A valine sits in a surface loop of the F5/8 type C domain-containing protein from Cutaneotrichosporon, a few residues ahead of a pair of arginines. This protein, possibly represented here by just one domain, is the target, and the binder is a nanobody.

Target sequence: MDQDLIPAGTTVHVPHTLVGTRRLSMLNDDDAGWTSTSTPTWINLRFPAPITASRIAITFHGGFVATSIILSASKKLAKVFPEDVNRRQVFQFPKTEMETLKLEMPGSTDNQGRITVYRVEVLE

Starting nanobody: QVKLEESGGGLVQAGGSLRLSCAASGRTSSIDNMGWFRQTPGKERELVAAIIWDDGITHYADSVKGRFTISRDNAKSTVYLQMNSLKPEDTAVYYCAAYDPVIERDYWGPGTQVTVSS

Predicted complex (target, then binder):
């Protein structure tokens, strides 16, 4: 069973948030989610204590999906290419101890540059 | 504090038009985007349209594209929703909302009923 390693007390930072959505919704099972106002955009998770992980799971809203994600901690970990679907998608990166995890998203499947994220999980 | 007041709702025949207005007052200088949401009983609020204050970029739900237009008043913190070719499915309470990124807070109006009869 996949267990989300994101600790309580993790903060989420984003450059912009569309009205009616919330950056912290991506860490919870709530339906509000977070929507960017444009691309390029990014998500930066800051953990209160280091975690060691090798995978990330992301749930987007189909039609508002990042065309690529650059994953980094202290250094670049991977570049991944989500499918334009609603379902939870899991991506691998080299096993790394991290205090932060950044997702850079330069483009969107939406022609107006929106990206909607309902959930992010960080996995062993 | 920001206060939002909607106006312009009402009863209209299918195929008709309405124009909603939302006036924002109070400490509005930090608001960076505003939008219209709608809600029917038993369903969650859904975004109808939004406008980004800085550059005027607009967003629309697919169900309203080509029929609804969001706009703003250059001189005031007021947004409008022009609703054309109304359908019974557009019947809902319409809410104005504004986002303040400095305090990370949404403000919501009390809502205005739009009823489209067949």
């Amino acid at each position: 069973m996949d267990q989300d390693l994101i600790p309580a007390g993790t903060t989420v930072h984003v450059p912009h948030t569309l009205v009616g959505t919330r950056r912290l919704s991506m860490l919870n099972d709530d339906d509000a989610g977070w929507t960017s106002t444009s691309t390029p955009t990014w998500i930066n998770l800051r953990f209160p204590a280091p975690i060691t992980a090798s995978r990330i799971a992301i749930t987007f809203h189909g039609g508002f999906v990042a065309t690529s994600i650059i994953l980094s901690a202290s250094k670049k970990l991977a570049k991944v290419f989500p499918e334009d679907v609603n379902r939870r998608q899991v991506f691998q990166f080299p096993k790394t101890e991290m205090e932060t995890l950044k997702l850079e998203m330069p483009g969107s499947t939406d022609n107006q540059g929106r990206i909607t994220v309902y959930r992010v999980e960080v996995l062993e | 504090q920001v206060k939002l007041e909607e106006s312009g709702g009402g009863l209209v025949q299918a195929g008709g038009s309405l124009r909603l207005s939302c006036a924002a007052s109070g400490r509005t200088s930090s608001i960076d985007n505003m939008g219209w949401f709608r809600q029917t009983p038993g369903k969650e609020r859904e975004l109808v349209a939004a406008i980004i204050w800085d550059d005027g970029i607009t967003h629309y739900a697919d169900s309203v594209k080509g029929r609804f237009t969001i706009s703003r008043d250059n001189a005031k913190s007021t947004v409008y929703l022009q609703m054309n070719s109304l359908k019974p499915e557009d019947t809902a309470v319409y809410y104005c909302a504004a986002y303040d990124p400095v305090i990370e807070r949404d403000y919501w109006g009390p809502g205005t009923q739009v009823t489209v009869s067949s």

Every structure and binding outcome here comes from computation, not measurement. Numbering is sequential along each chain, without an antibody scheme. All mutations are in the binder, and each variant is made from and compared with the incumbent, the best design so far.

In the starting model, the binder's CDR1 and CDR3 loops and framework residue F37 gather around the target's V19 and its neighbours. CDR2 meets a second patch at target T37, Q112 and R114.

## Variant 1: positions 34 and 35

Problem: What do M34F and G35N do together in CDR1?

Solution: They bring a large predicted loss. Both original residues only graze target V19, and the variant has no reliable binding pose. Extra bulk may disturb the fold beside that valine, but the two effects cannot be separated.

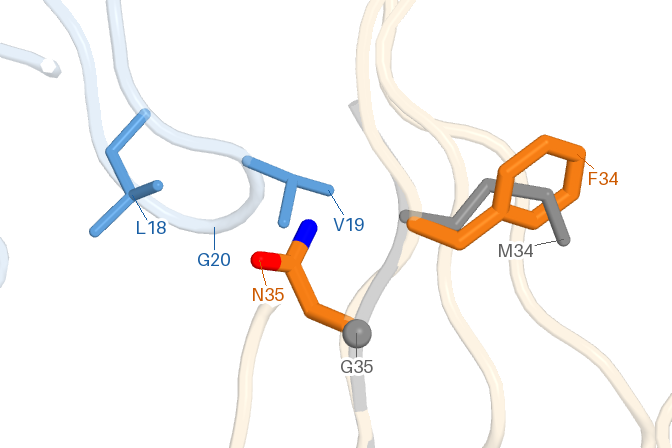
M34F and G35N are overlaid on the earlier pose near target L18, V19 and G20, with old side chains gray, new ones orange and target residues blue. Throughout, dashed lines are the polar contacts of just the one model drawn; only those that persist from model to model count as bonds in the text.

## Variant 2: position 104

Problem: How does E104G in CDR3 fare?

Solution: The predicted loss is large. Binder E104 forms a salt bridge with target R23, while glycine has no side chain to offer, and no dependable pose emerges. This suggests that an acid facing R23 helps anchor the loop.

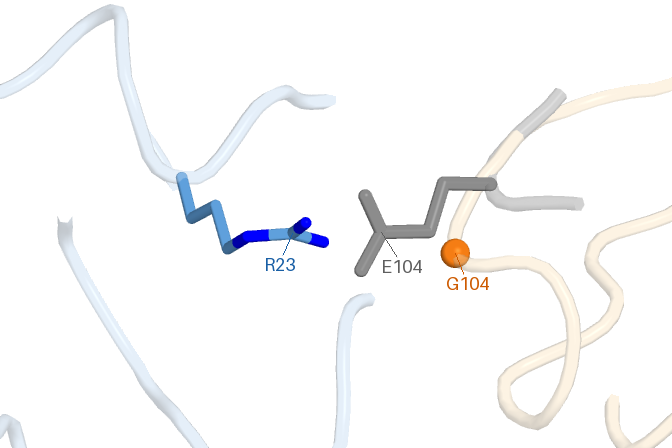
E104G is shown with target R23.

## Variant 3: positions 35 and 106

Problem: What follows from G35I in CDR1 with D106T in CDR3?

Solution: A large predicted loss follows. Binder G35 skims target V19, while D106 hydrogen-bonds to the backbone of target G20 and forms a salt bridge with R22. Isoleucine adds bulk and threonine removes the charge; either could explain why the model cannot place this variant with confidence.

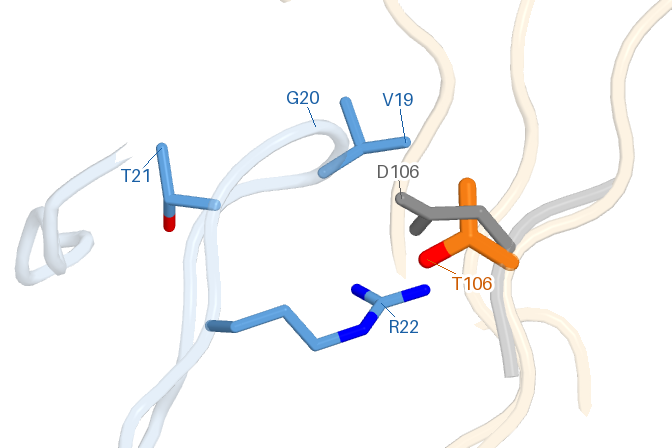
D106T is overlaid on the earlier pose beside target V19 through R22.

## Variant 4: positions 99 and 106

Problem: How does CDR3 take Y99R and D106K?

Solution: The pair produces a large predicted loss, with no trustworthy pose. Binder Y99 lies against target T17 and V19, and D106 pairs with target R22. Exchanging a ring and an acid for positive side chains plausibly costs packing and invites repulsion from the target's arginines.

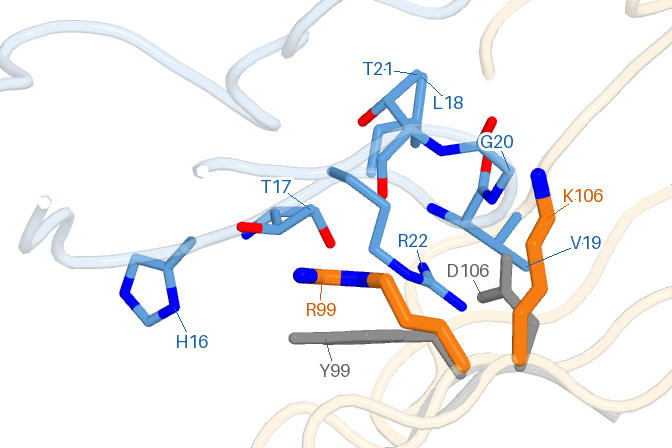
Y99R and D106K are overlaid on the earlier pose along target H16 through R22.

## Variant 5: position 33

Problem: What is the effect of N33D in CDR1?

Solution: It causes a large predicted loss. Binder N33 hydrogen-bonds to the backbone of target T17 and V19 and nestles against L18 and V19; with aspartate, the pose becomes uncertain. The shapes are nearly identical, so the likely cause is losing the amide's hydrogen-bond donor or burying a charge.

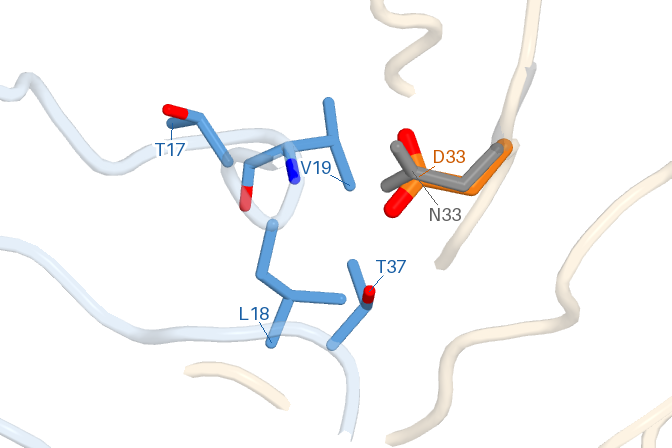
N33D is overlaid on the earlier pose among target T17, L18, V19 and T37.

## Variant 6: positions 99 and 104

Problem: What happens with Y99R and E104K in CDR3?

Solution: The result is a large predicted loss, and no convincing pose is found. The mutations remove the tyrosine resting on target T17 and V19 and reverse the charge facing target R23. Repulsion is a reasonable suspect, though neither mutation is tested alone.

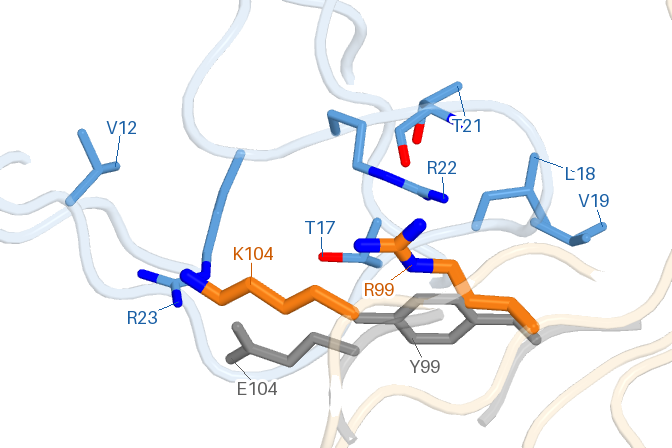
Y99R and E104K are overlaid on the earlier pose near target T17, V19, R22 and R23.

## Variant 7: positions 32 and 97

Problem: How does D32A in CDR1 combine with A97R in CDR3?

Solution: Together they give a large predicted loss. Binder D32 only brushes target H16, as A97 does V19, so lost contacts hardly explain the lack of a reliable pose. Arginine may be too large for the alanine's place, but D32A could also contribute.

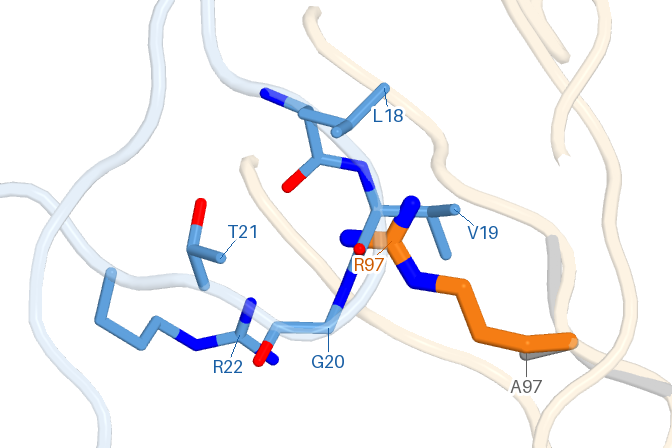
A97R is overlaid on the earlier pose beside target L18 through R22.

## Variant 8: positions 105 and 106

Problem: What comes of R105Y and D106N in CDR3?

Solution: A predicted gain makes this variant the incumbent. Binder R105 grazes target R22, whereas Y105 has no lasting target contact. N106 gives up aspartate's salt bridge with R22 but keeps the hydrogen bond to the G20 backbone, adds one to the T21 backbone and packs against G20. Binder E104 also settles against target R23.

An amide can both donate and accept hydrogen bonds, which may suit this exposed backbone. Removing a positive charge near R22 may help too, so the credit stays with the pair.

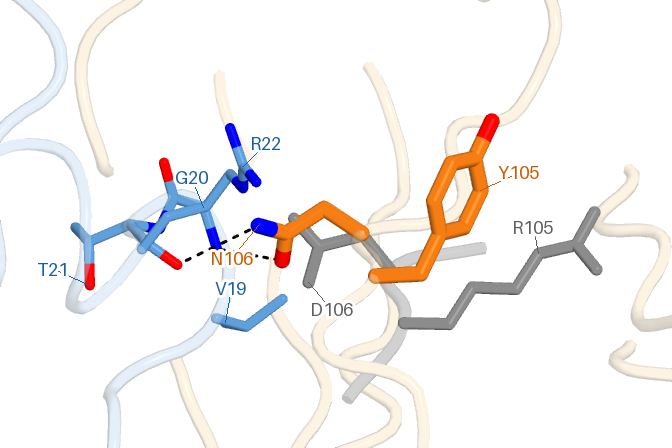
R105Y and D106N are shown with target V19 through R22.

## Variant 9: position 98

Problem: What does A98V do in CDR3?

Solution: It yields a predicted loss, and alanine stays. Either residue makes only glancing contact with target V19, so the contacts do not explain the difference.

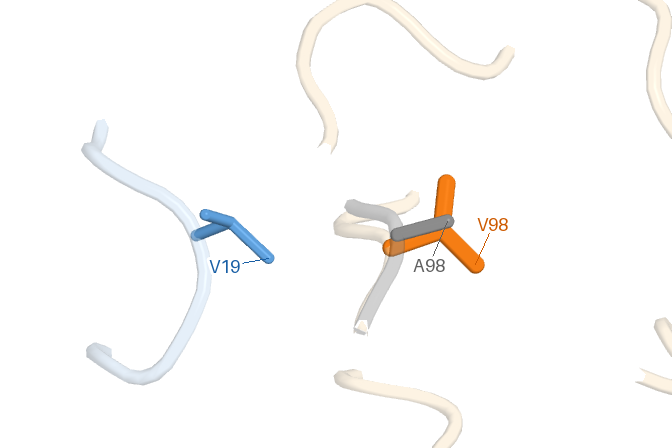
A98V is shown with target V19.

## Variant 10: position 57

Problem: Where does I57R in CDR2 leave the design?

Solution: It delivers a predicted gain and is carried forward. Isoleucine has no consistent target contact, while arginine just reaches target T37 and S38. Elsewhere, binder E104 loses its salt bridge with target R23. A long polar side chain may suit this hydroxyl-bearing edge, but such light contacts leave the gain largely unexplained.

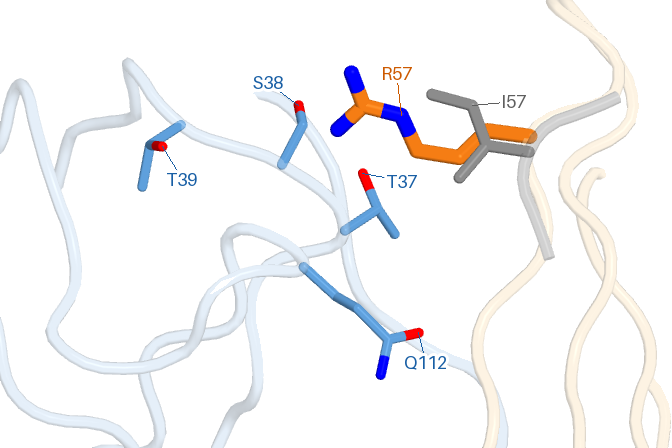
I57R is shown with target T37, S38, T39 and Q112.

## Variant 11: position 104

Problem: How does E104D in CDR3 compare with the incumbent?

Solution: The outcome is a predicted gain, and aspartate is kept. Like the incumbent's glutamate, D104 packs against target R22 and R23 and hydrogen-bonds to the backbone of R23 and L24, but it also restores the salt bridge with R23.

Binder Y99 and the backbone of P101 gain hydrogen bonds to R23, and binder H59 gains one to target Q112. The shorter acid seems to reach backbone and charge at once, helping CDR3 close around the arginine.

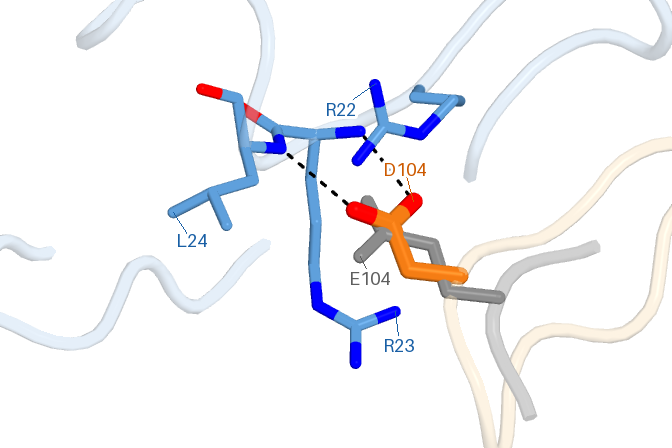
E104D is shown with target R22, R23 and L24.

## Variant 12: position 104

Problem: What does D104T change?

Solution: It leads to a large predicted loss. Threonine still touches and hydrogen-bonds to target R23, but the salt bridge, the bonds to the target backbone and the packing on R22 disappear. Binder Y99 and P101 lose their bonds to R23, and framework E44 comes near the like-charged target D31. A hydroxyl apparently cannot sustain the network built around the carboxylate.

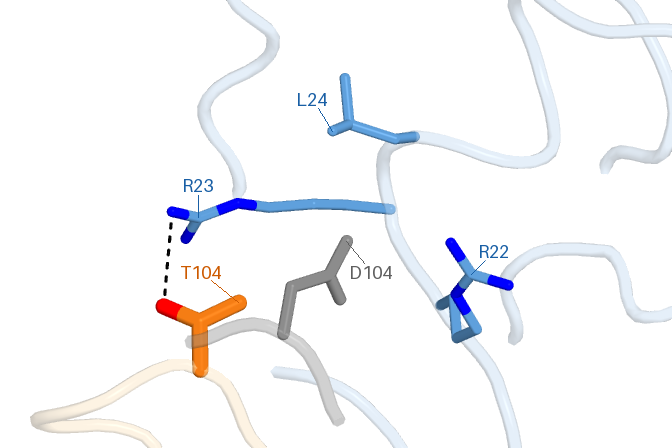
D104T is shown with target R22, R23 and L24.

## Variant 13: positions 33 and 35

Problem: How do N33K and G35S fare in CDR1?

Solution: The predicted loss is large, and the pose is unresolved. Lysine replaces the compact amide bonded to the backbone of target T17 and V19, while serine adds a side chain where glycine skims V19. Losing the amide would fit the N33D result, although serine's share is unknown.

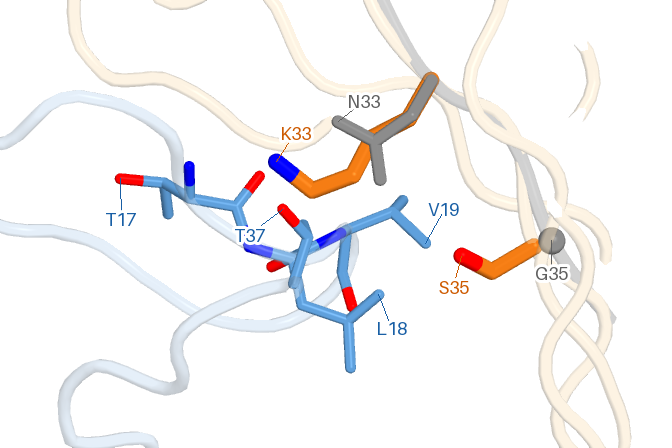
N33K and G35S are overlaid on the earlier pose near target T17, L18, V19 and T37.

## Variant 14: positions 54 and 58

Problem: What do D54N and T58S do in CDR2?

Solution: Predicted binding is essentially unchanged, and the incumbent stands. Asparagine loses aspartate's faint contact with target H16, while serine brushes target Q112 just as threonine does. Both positions appear peripheral.

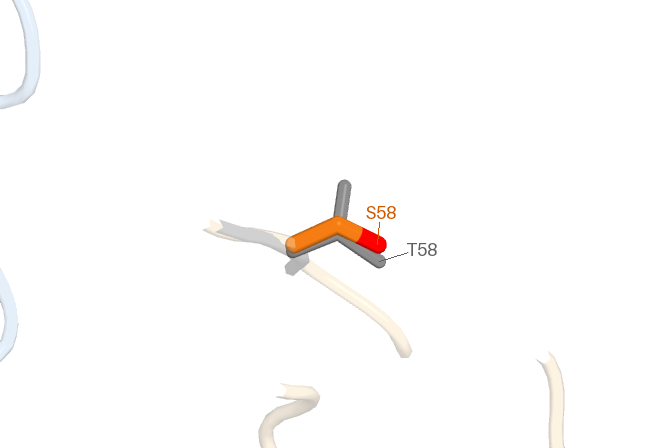
T58S is shown, with no target residue close enough to be drawn.

## Variant 15: position 54

Problem: What about D54S alone?

Solution: There is no clear predicted gain or loss, so it is not adopted. Serine grazes target H16 as aspartate does, suggesting that the charge here matters little.

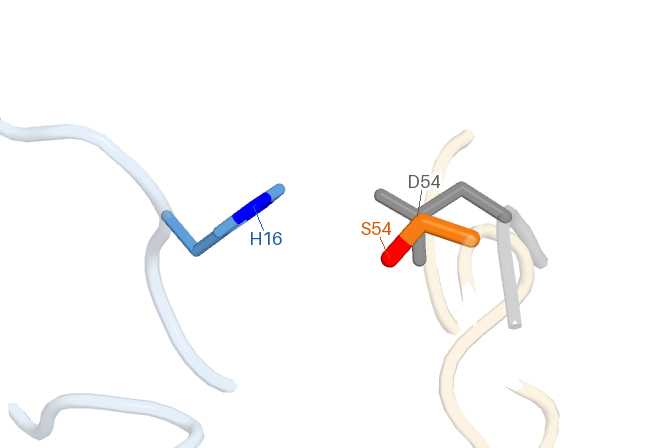
D54S is shown with target H16.

## Variant 16: positions 54 and 104

Problem: What results from D54M in CDR2 with D104S in CDR3?

Solution: The variant suffers a large predicted loss. Methionine drops the light contact with target H16. Serine hydrogen-bonds to target R23 but loses aspartate's salt bridge, packing and backbone bonds, and binder Y99 and P101 again lose their bonds to R23. The resemblance to D104T points toward position 104, though D54M is not tested alone.

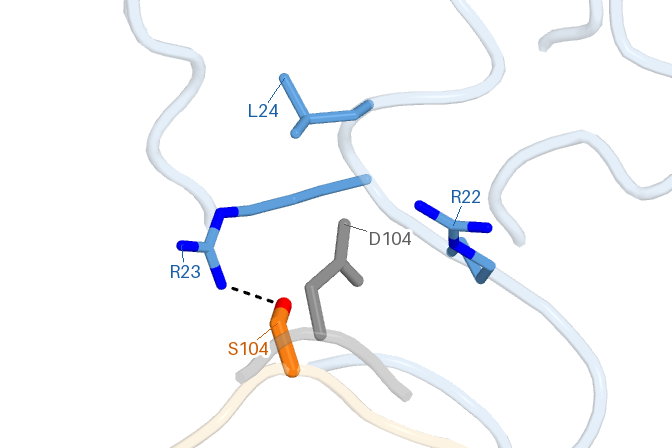
D104S is shown with target R22, R23 and L24.

## What this target wants

The best design is variant 11, carrying I57R, E104D, R105Y and D106N. It shows a large predicted gain over the start, with a confidently modelled interface.

Final nanobody: QVKLEESGGGLVQAGGSLRLSCAASGRTSSIDNMGWFRQTPGKERELVAAIIWDDGRTHYADSVKGRFTISRDNAKSTVYLQMNSLKPEDTAVYYCAAYDPVIDYNYWGPGTQVTVSS

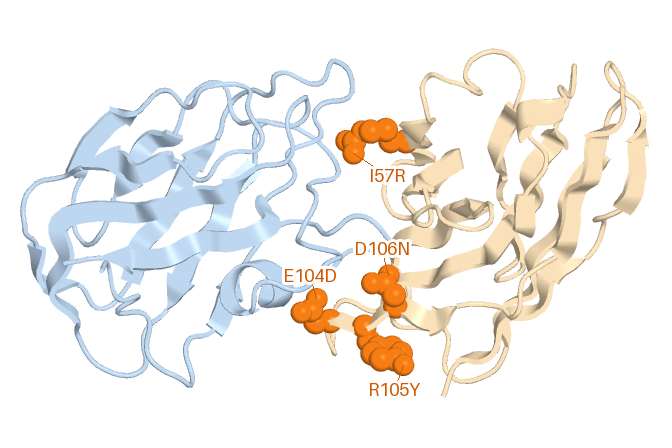
The whole final complex shows the target in pale blue, the binder in pale orange and the side chains that differ from the start as orange spheres.

The predictions favor a binder that hydrogen-bonds to the target's backbone from T17 to L24 and surrounds R23. That means a short acid at binder position 104, supported by Y99 and the P101 backbone, and neutral amides at 33 and 106, the latter favored in combination with Y105. Aromatic binder residues F37, Y99 and W108 cover the target's T17, V19 and G20.

At the second patch, binder I52, H59 and the Y60 backbone engage target T37, Q112 and R114, though none is varied here. Arginine is preferred to isoleucine at 57, while 54 and 58 tolerate the small polar replacements tried.

The predictions argue against removing the acid at 104, putting a charge at 33 or enlarging A98. On weaker evidence from paired mutations, they also discourage bulk at 34, 35 and 97 and positive charge at 99 and 106, near the target's arginines.